# Building a nanobody against a Clostridium NUDIX protein

The target is a NUDIX domain-containing protein from Clostridium. The binder, a nanobody, covers a mixed surface on it. The centre is a strand running from Arg34 to Val45, where charged residues (Arg34, Glu35, Glu36, Lys40, Asp42) alternate with greasy ones (Ala39, Leu41, Tyr43). To one side lie Arg16, Arg18, Leu82, Asn84, Glu87 and Glu89 on neighbouring strands. Along another edge, a loop and helix carry Asp129, Pro131, Leu132, Ile133 and Asp134. A binder here needs greasy side chains for the middle and polar or charged ones for the rim.

All structures and outcomes below are computed, not measured, so real binding could turn out differently.

Target sequence: MAKRRSKEVRVLSKLRARAIIPYEECILLIHRIREEQGAKLDYYVFPGGGVEDGENEEQCVIREVYEELGIDIKVCREIYRLRNNGEVEIFFLAEYIGGEIGTGNGAEFLCKDNGVYIPTIVPINKLKDIPLIDVVRDTLVSDLYRYKRFDCIKKREL

Starting nanobody: QVQLQESGGGLVQPGGSLRLSCAASGFTFSSVFFGWFRQAPGKEREFVAASFSNSRGKNYADSVKGRFTISTDNAKNTVYLQMNSLNSGDTAVYYCAATSLEEVGRGSRSLFAYWGQGTQVTVSS

In silico complex, binder last:
């Protein structure tokens, strides 16, 4: 009878959590610059990342925002959910409540092989002009036009 | 599931032009960049061009700058490669590629997770 081996392997989650963080008339984003196989990839992402073992989606996004931006947030609610080939990405509306923007682990990110992470404040009316995940950006801009305020946006599955 | 399908390859004379298309199907929400790569017989696959899905952040290999143009049509989920002034060095199988959520996000080591099957471009000298 074969012994069953315990396999507690840290597996990268197919679940990601991102934060939409209003700041004045802007949104806080991460500007990424990488090079891979000769391609220069210069793009923006919402702060966040993969959910790790031992945390839920809200804990993940709080951790990731602190690491990437150096700030504390209050998670208000989920407003968007993307599903793609068994991967799920949840977007939380979040409130900036403390810390100094740009004081996280950003400097240590600049030393990674996979490029740099640059905390960035982007005006809402400029979001369409940057390389940012289209479906979320376009939905958010449309919802802000319709509902006028972040706290009035209705939850959507994208 | 994400699928990428190239079309538009063929035989062309030196100095001629071709336009490659790459139709994306399934969900592309996790894809931030589209890329074109090529592989000539006996050579390693090499980068040709990349663009974000909204046609921002375009960049090109030095060997094709000024001759090739990448573009996107978000309404059709289609990526194009306009190839002008073709020469024999452009003969290759051309592949369309796209990044995944993991490749755009933090902590990934591989950028291009989705690949088409390729389309042959032959420039006869």
């Amino acid at each position: 009878m074969a012994k069953r081996r315990s396999k507690e392997v840290r597996v990268l989650s197919k679940l990601r959590a991102r934060a939409i963080i209003p700041y004045e008339e802007c949104i806080l984003l991460i500007h990424r610059i990488r090079e891979e196989q000769g391609a220069k990839l210069d793009y923006y992402v919402f702060p966040g990342g993969g959910v790790e073992d031992g945390e839920n989606e809200e804990q993940c996004v709080i951790r990731e925002v602190y690491e990437e931006l150096g700030i504390d947030i209050k998670v208000c609610r989920e407003i968007y959910r993307l599903r793609n080939n068994g991967e799920v990405e949840i977007f939380f509306l979040a409130e900036y409540i403390g810390g100094e923007i740009g004081t996280g682990n950003g400097a240590e990110f600049l030393c990674k092989d996979n490029g740099v992470y640059i905390p960035t404040i982007v005006p809402i009316n400029k979001l369409k002009d940057i390389p940012l995940i289209d479906v979320v950006r376009d939905t958010l801009v449309s919802d802000l036009y319709r509902y006028k305020r972040f706290d009035c946006i209705k939850k959507r599955e994208l | 599931q994400v699928q990428l399908q190239e079309s538009g390859g063929g035989l062309v004379q030196p100095g001629g032009s071709l336009r490659l298309s790459c139709a994306a199907s399934g969900f592309t929400f996790s894809s931030v960049f589209f890329g074109w790569f090529r592989q000539a017989p006996g050579k390693e696959r090499e980068f040709v061009a990349a663009s974000f899905s909204n046609s921002r952040g375009k960049n090109y290999a030095d060997s094709v700058k000024g001759r090739f143009t990448i573009s996107t049509d978000n309404a059709k989920n289609t990526v194009y490669l306009q190839m002008n002034s073709l020469n024999s060095g452009d003969t290759a199988v051309y592949y369309c590629a796209a990044t995944s959520l993991e490749e755009v996000g933090r902590g990934s080591r591989s950028l291009f997770a989705y690949w088409g099957q390729g389309t042959q471009v032959t420039v006869s000298s």

Residues are numbered sequentially along each chain, not by an antibody scheme. At the outset, the binder's Phe33, Leu111 and Phe112 lay against the target's Leu41, while its Arg56 paired with Asp129. Each step was built on the best design so far, called the reference, and compared with it. The starting nanobody was the first reference.

## Phe52Trp and Arg106His

Phe52, in CDR2, lay against the target's Tyr43, Pro131 and Leu132. Arg106, in CDR3, formed salt bridges with Glu64 and Glu68 and rested on Tyr117. The edits Phe52Trp and Arg106His together were predicted to be a wash, so the reference stood. Trp52 kept only Tyr43 of its three partners. His106 hydrogen-bonded to Glu68 and to the backbone of Gly48. Those polar contacts may have made up for the lost salt bridges, though with two edits this cannot be isolated.

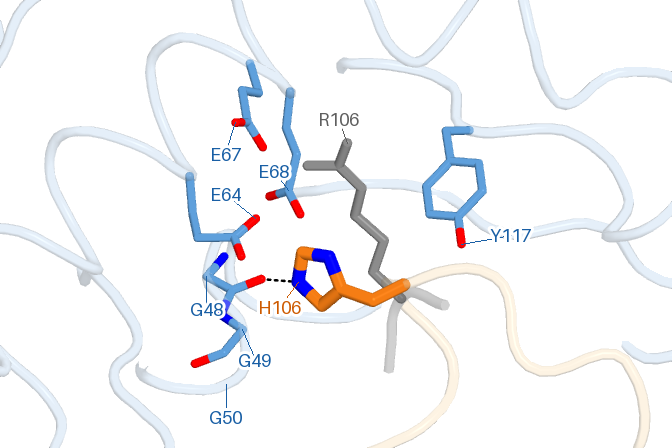
Close-up of Arg106His, with the old side chain in gray, the new one in orange and target residues including Glu64, Glu68 and Tyr117 in blue. Each close-up shows one of several predicted models, with close polar atoms joined by dashes; a bond that most other predictions lack is treated as absent in the text.

## Ser30Tyr and Asn59Glu

Ser30, in CDR1, hydrogen-bonded to the target's Asn84. Asn59, at the far end of CDR2, lay along Lys40 and hydrogen-bonded to its backbone. Assuming the binder acquired Ser30Tyr and Asn59Glu, the complex was predicted to be as stable as before, and the reference was kept. Tyr30 exchanged the hydrogen bond for contact with Asn84 and Val135. Glu59 stayed against Lys40 but lost the bond to its backbone. An acid beside a lysine is a reasonable charge match, which may have softened that loss.

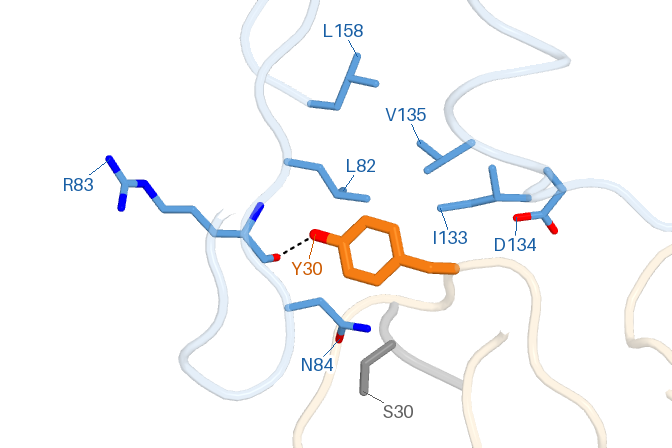
Close-up of Ser30Tyr, with the old binder laid onto the new pose and target residues including Asn84, Asp134 and Val135.

## Phe33Val and Arg56Trp

Phe33, in CDR1, reached the centre of the site, touching the target's Leu41, Asp42 and Tyr43. Arg56, in CDR2, formed a salt bridge with Asp129, hydrogen-bonded to that residue's backbone, and lay over Ile130 and Pro131. With Phe33Val and Arg56Trp made, the binder was predicted to bind the target worse, and neither edit was kept. The model did not place the new side chains reliably, so there are no contacts from which to argue a cause, and the two edits cannot be told apart.

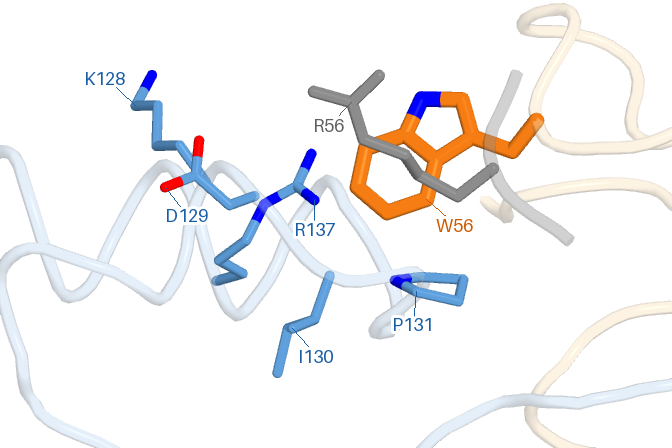
Close-up of Arg56Trp, with target residues including Asp129, Ile130 and Pro131.

## Phe27Tyr and Ser53Thr

Phe27, near the start of CDR1, only grazed the target's Asn84 and Asn85. Ser53, in CDR2, hydrogen-bonded to Asp134. The variant with Phe27Tyr and Ser53Thr was predicted to bind about as well as the reference, which stayed in place. Tyr27 still did no more than brush Asn84, and Thr53 lost its hydrogen bond, keeping slight contact with Asp134. Elsewhere, the binder's Leu101 gained contact with Glu87, including a backbone hydrogen bond. Gains of that kind may have balanced the losses.

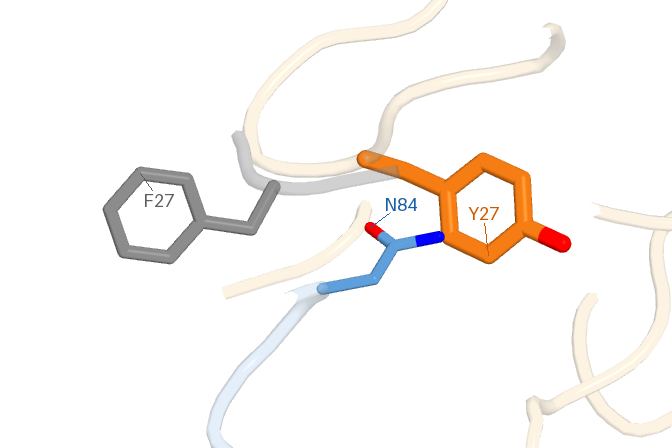
Close-up of Phe27Tyr, with the old binder laid onto the new pose and the target's Asn84.

## Val32Glu and Phe112Trp

Val32, in CDR1, had no lasting contact with the target. Phe112, near the end of CDR3, lay against Ala39 and Leu41. Scored against the reference, the variant with Val32Glu and Phe112Trp was judged equivalent in predicted binding, and the reference did not change. Glu32 found a hydrogen bond to the target's Asn84, a sensible polar match. Trp112 held Ala39 but let go of Leu41. One gain and one loss may have cancelled out.

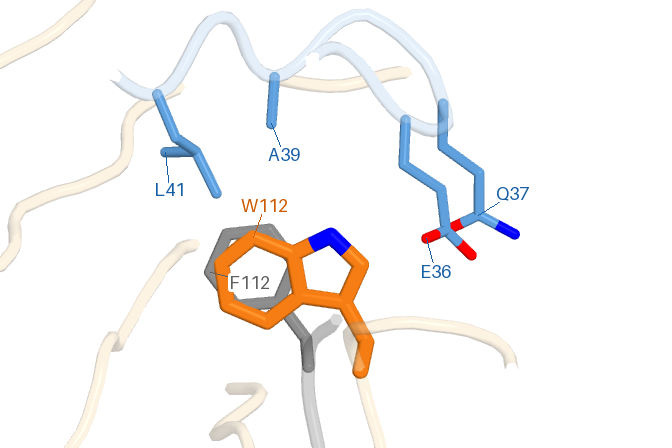
Close-up of Phe112Trp, with the target's Glu36, Gln37, Ala39 and Leu41.

## Asn59Val and Gly107Lys

Asn59 was again in its original state, lying on the target's Lys40 and hydrogen-bonded to its backbone. Gly107, in CDR3, just brushed Tyr117. Asn59Val and Gly107Lys were together predicted to be a wash, and were not carried forward. Val59 made only slight contact with Lys40, and Lys107 only skimmed Asn114 and Tyr117. The binder's Ser31 picked up Leu82 and a hydrogen bond to Asn84, while Phe33 traded Leu41 and Asp42 for Ile133. These shifts may explain why losing the Asn59 bond cost so little.

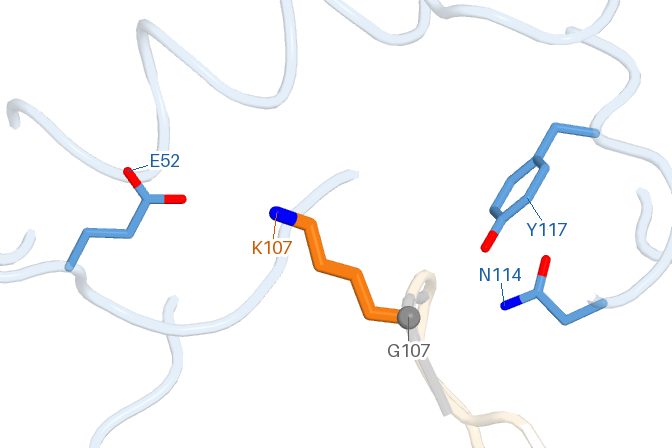
Close-up of Gly107Lys, with the target's Glu52, Asn114 and Tyr117.

## Phe29Trp and Ser53Arg

Phe29, in CDR1, rested on the target's Leu82 and Val135. Ser53 hydrogen-bonded to Asp134. Assuming the binder acquired Phe29Trp and Ser53Arg, the complex was predicted to be less stable, and the reference was retained. Trp29 lost both greasy partners and merely skirted Asn84 and Ile133. Arg53 settled on nothing, despite the acid nearby. The larger Trp ring may have fitted poorly where Phe had sat, but the Arg edit could equally be to blame.

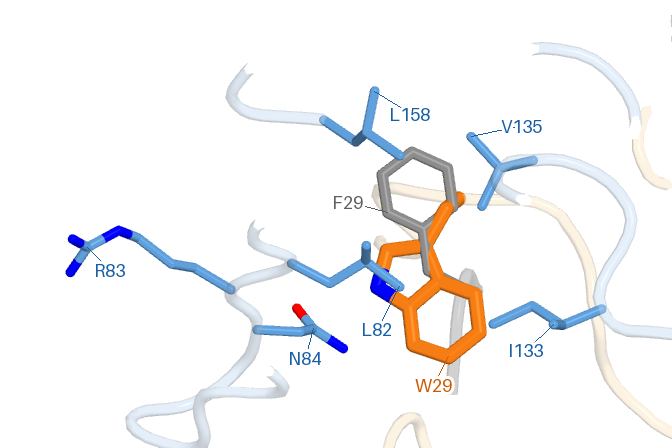
Close-up of Phe29Trp, with target residues including Leu82, Asn84, Ile133 and Val135.

## Leu111His

Leu111, in CDR3, lay across the target's Arg34, Glu36 and Leu41. With Leu111His made, the binder was predicted to bind equally well, so the reference was unchanged. His111 gave up Arg34 and Leu41 but kept Glu36 and hydrogen-bonded to it. The binder's Val104 lost its contacts with Tyr43, while Leu101 gained that residue. A polar ring beside an acid is a fair exchange for lost greasy contact, which probably accounts for the balance.

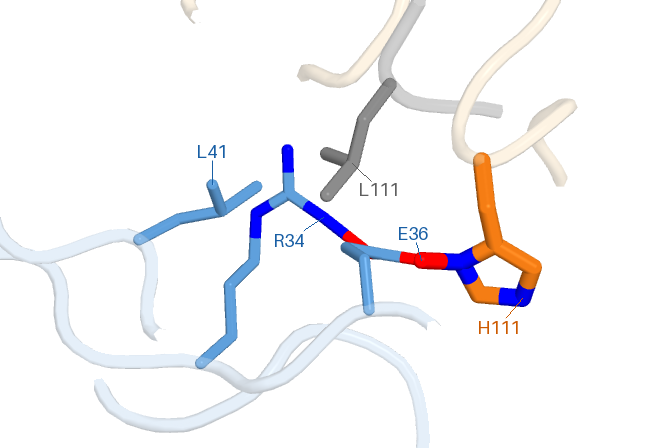
Close-up of Leu111His, with the target's Arg34, Glu36 and Leu41.

## Val32Ile and Ala113Leu

Neither Val32, in CDR1, nor Ala113, at the end of CDR3, had lasting contact with the target. The variant with Val32Ile and Ala113Leu was predicted to bind more avidly than the reference. Both edits were carried forward, forming the new reference. Neither new side chain touched the target either, but the whole binder settled differently. Ser31 now hydrogen-bonded to Asp134, Phe52 moved from Tyr43 to Leu41, and Leu101 reached Tyr43. Phe33 let go of Asp42 and Tyr43. Any benefit was therefore presumably indirect, and the contacts do not show which edit brought it.

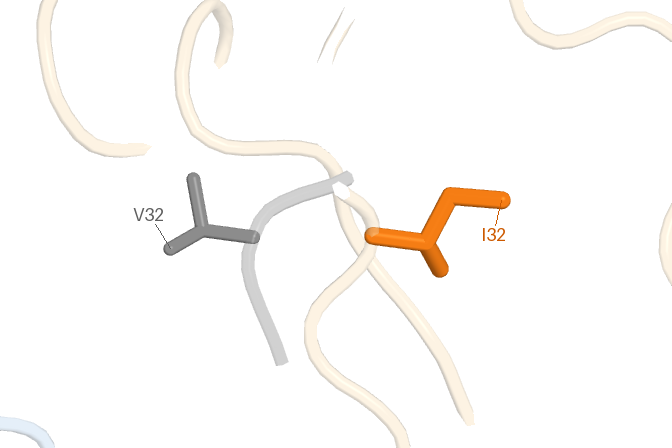
Close-up of Val32Ile, with the old binder laid onto the new pose and no target residue close enough to be drawn.

## Ser30Thr and Arg56Leu

In the new reference, Ser30 only grazed the target's Asp134. Arg56 kept its salt bridge with Asp129 and its hydrogen bond to that residue's backbone. Scored against the reference, the variant with Ser30Thr and Arg56Leu was judged equivalent in predicted binding, and was set aside. Thr30 behaved much as Ser30 had. Leu56 lost the charged pairing but lay against Ile130 and Pro131, while Ser31 lost its hydrogen bond to Asp134. Greasy contact may have stood in for the salt bridge.

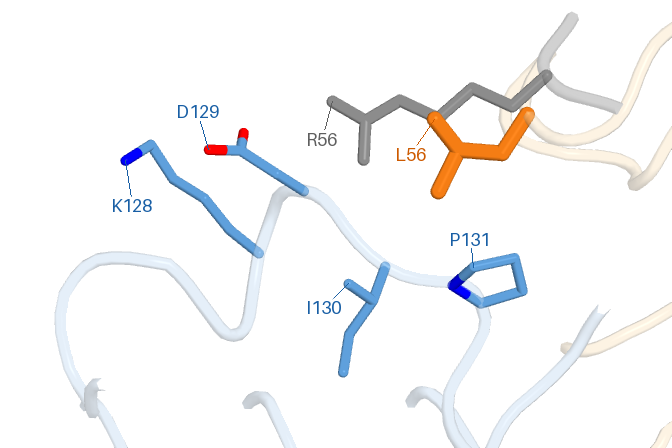
Close-up of Arg56Leu, with the target's Lys128, Asp129, Ile130 and Pro131.

## Glu102Thr

Glu102, in CDR3, hydrogen-bonded to the target's Asn84 and rested on Ile133, though it sat close to the like-charged Glu89. Glu102Thr was predicted to be a setback, and Glu102 stayed. Thr102 only skimmed Arg16 and Glu89, and the binder shifted, with Ser31 losing its hydrogen bond to Asp134. The shorter side chain probably could not replace the contacts with Asn84 and Ile133, even though the edit removed an unfavourable pair of charges.

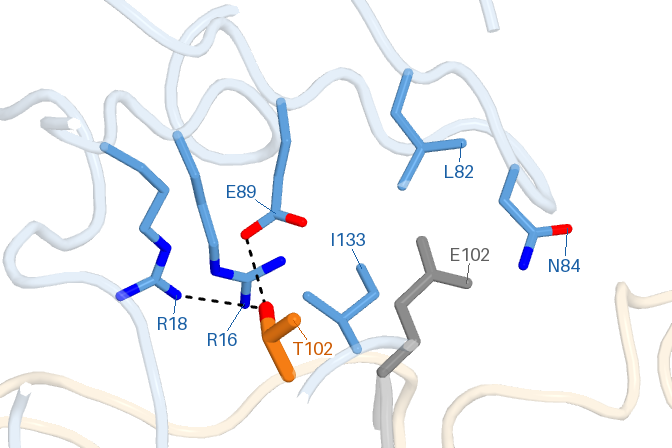
Close-up of Glu102Thr, with target residues including Arg16, Asn84, Glu89 and Ile133.

## Gly57Gln and Arg109Phe

Gly57, in CDR2, had no lasting contact. Arg109, in CDR3, used its backbone to hydrogen-bond to the target's Arg34. Assuming the binder acquired Gly57Gln and Arg109Phe, the complex was predicted to be less stable, and the reference was kept. Phe109 preserved the backbone bond and lay against Asp113, while Gln57 lay against Asp42. Val104 lost Leu41. A greasy ring against an acid is a poor match and may have contributed, but the Gln edit cannot be ruled out.

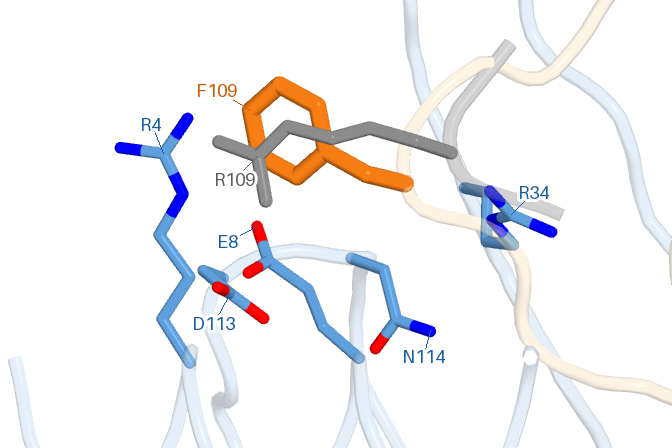
Close-up of Arg109Phe, with target residues including Arg34, Asp113 and Asn114.

## Ser108Ile

Ser108, in CDR3, also hydrogen-bonded to the target's Arg34 through its backbone. With Ser108Ile made, the binder was predicted to bind far worse, and Ser108 was retained. Ile108 had no lasting contact, and the binder shifted. The backbone bond was gone, as were Ser110's hydrogen bond to Glu36 and the contacts of Phe52 and Val104 with Leu41. The likely reason is that a bulkier, greasy side chain did not suit this stretch of the loop.

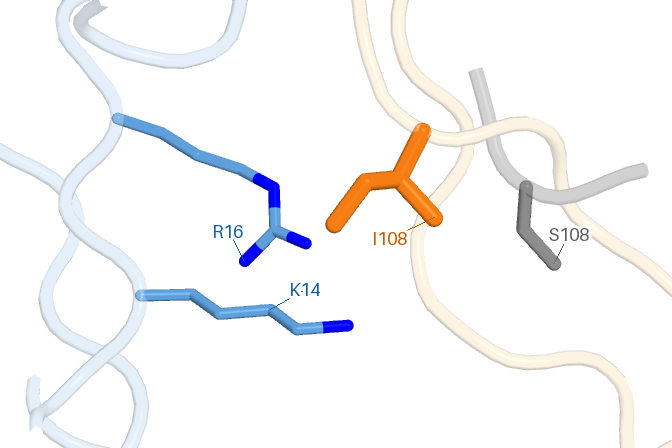
Close-up of Ser108Ile, with the old binder laid onto the new pose and the target's Lys14 and Arg16.

## Phe29Tyr and Ser30Gly

Phe29, in its shifted position, only brushed the target's Asp134 and Val135. Its neighbour Ser30 did the same to Asp134. The variant with Phe29Tyr and Ser30Gly was predicted to bind more avidly than the reference, and both edits were carried forward. Tyr29 now lay firmly against Val135, while Gly30 still only skimmed Asp134. Tyr keeps an aromatic face for Val135 and adds a polar group suited to a charged rim, a plausible reason, although Gly30 may share the credit.

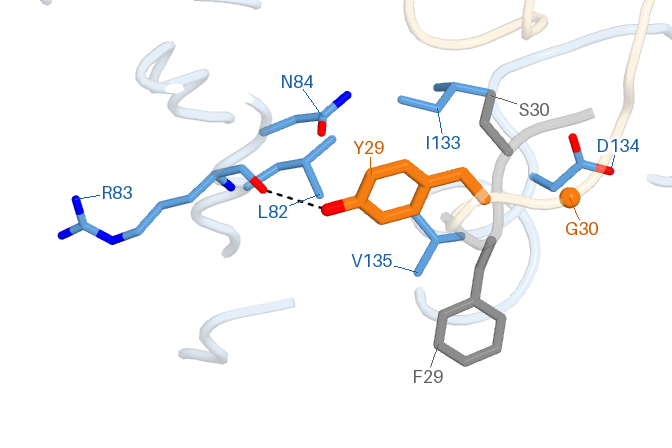
Close-up of Phe29Tyr and Ser30Gly, with target residues including Asn84, Asp134 and Val135.

## Asn59Tyr

Asn59 still lay along the target's Lys40 with a hydrogen bond to its backbone. Scored against the reference, the Asn59Tyr variant was judged much worse in predicted binding, and Asn59 stayed. Tyr59 kept contact with Lys40 but lost the hydrogen bond, and the binder's Leu111 lost Glu35. The missing bond alone is a weak explanation, because Glu and Val had also given it up, in paired edits, without a predicted penalty. The bulk of Tyr is the likelier culprit.

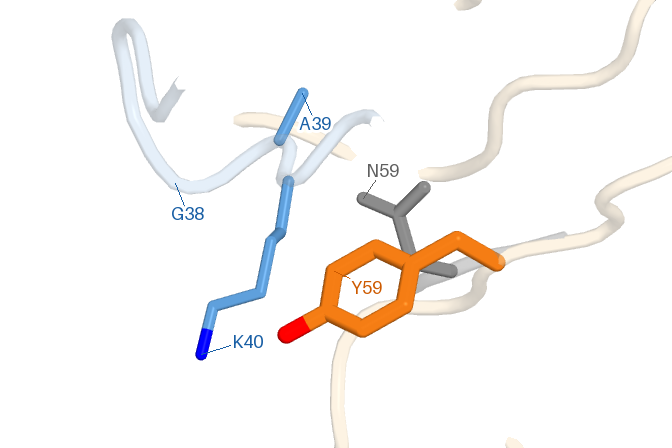
Close-up of Asn59Tyr, with the target's Gly38, Ala39 and Lys40.

## Glu103Gln and Val104Phe

Glu103, in CDR3, just brushed the target's Asn85. Val104, beside it, lay against Leu41 and Tyr43. Glu103Gln and Val104Phe were together predicted to be a large setback, and neither was kept. Phe104 held the same two partners, and Gln103 skimmed Asn84. The damage showed in their neighbours: Glu102 lost Asn84, Gly105 lost its backbone hydrogen bond to Arg18, and Arg106 lost its salt bridge with Glu87. The larger Phe may have pushed the loop out of place, though the edits were not separated.

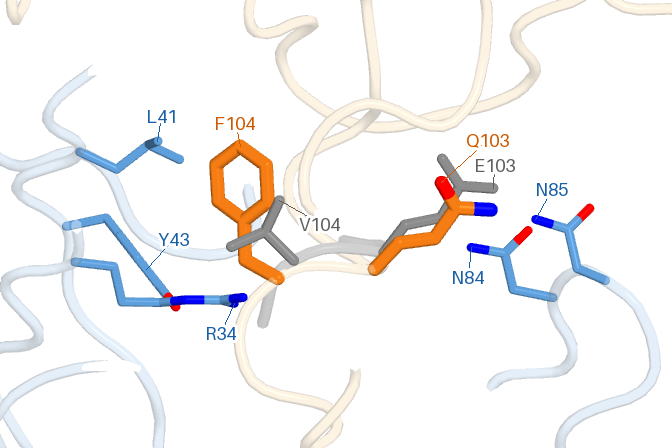
Close-up of Val104Phe and Glu103Gln, with target residues including Leu41, Tyr43, Asn84 and Asn85.

## Gly105Ser

Gly105, in CDR3, hydrogen-bonded through its backbone to the target's Arg18. Assuming the binder acquired Gly105Ser, the complex was predicted to be more stable, and the edit was carried forward. Ser105 kept the backbone bond and added contact with Ile133. A small side chain that fills space without disturbing the existing bond is the probable reason.

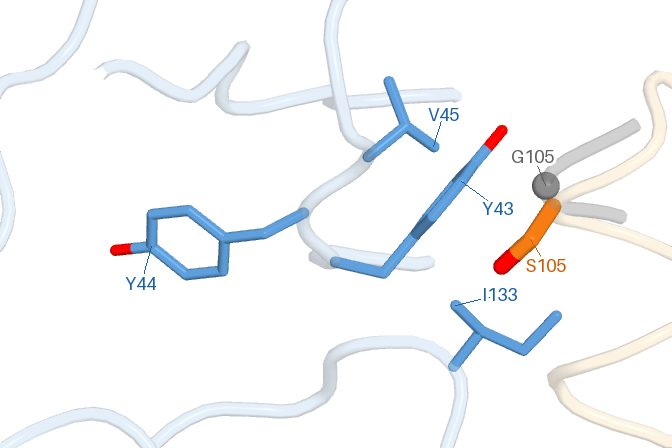
Close-up of Gly105Ser, with the target's Tyr43, Tyr44, Val45 and Ile133.

## Ala50Tyr and Leu111Phe

Ala50, in CDR2, grazed the target's Ala39. Leu111 lay across Arg34, Glu35, Glu36 and Leu41, with a backbone hydrogen bond to Glu36. With Ala50Tyr and Leu111Phe made, the binder was predicted to bind much worse, and the reference stood. Tyr50 gained Lys40 and Leu41, with a hydrogen bond to the Lys40 backbone. Phe111 kept its backbone bond and gained Tyr43 but left Glu35 and Glu36. The binder shifted, and both Phe33 and Phe52 lost Leu41. Two larger rings may have crowded the centre, but neither can be blamed alone.

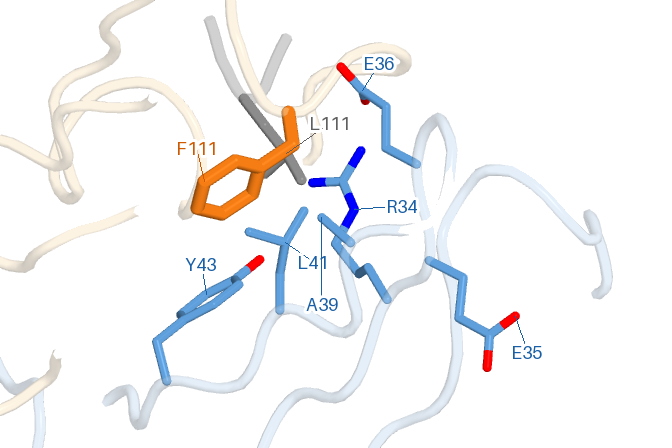
Close-up of Leu111Phe, with target residues including Arg34, Glu36, Leu41 and Tyr43.

## The best design

The best design carried five edits from the start: Phe29Tyr, Ser30Gly, Val32Ile, Gly105Ser and Ala113Leu. It was predicted to bind far better than the starting nanobody.

Final nanobody: QVQLQESGGGLVQPGGSLRLSCAASGFTYGSIFFGWFRQAPGKEREFVAASFSNSRGKNYADSVKGRFTISTDNAKNTVYLQMNSLNSGDTAVYYCAATSLEEVSRGSRSLFLYWGQGTQVTVSS

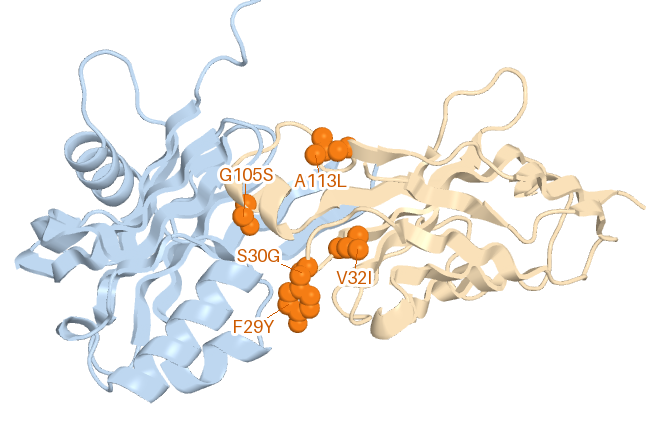
The whole final complex, with the target in pale blue, the binder in pale orange and the side chains that differ from the start as orange spheres.

## What this target wants from a binder

The predictions favor a CDR3 that follows the target's strands closely. Its backbone bonds to Arg16, Arg18, Arg34 and Glu36 do much of the holding, so its side chains should leave the loop undisturbed. Position 108 should stay small: Ser108Ile, tested alone, was among the costliest edits. Position 105 gains from a small Ser, also tested alone. Position 102 favors Glu, which reaches Asn84 and Ile133, over the shorter Thr.

Around Leu41 and Tyr43, medium-sized greasy side chains such as Val104 and Leu111 suit the predictions. Phe at either position came with a large predicted loss, but always beside another edit. His111 was neutral in an earlier reference, so greasiness there is not strictly required.

On the rim, Asn59 suits Lys40. Tyr is best avoided there, while Glu and Val looked tolerable in earlier pairings. Near Asp129 and Pro131, Arg56 and Leu56 came out level, so charge and greasy contact both seem workable. Near Val135, Tyr29 with Gly30 is favored, whereas Trp29, tried with Arg53, was not.

Ile32 and Leu113 are a reminder that residues without target contact can matter, even when the reason stays hidden. The main thing to avoid is bulk added for its own sake: several larger side chains kept or gained contacts and were still predicted to weaken binding.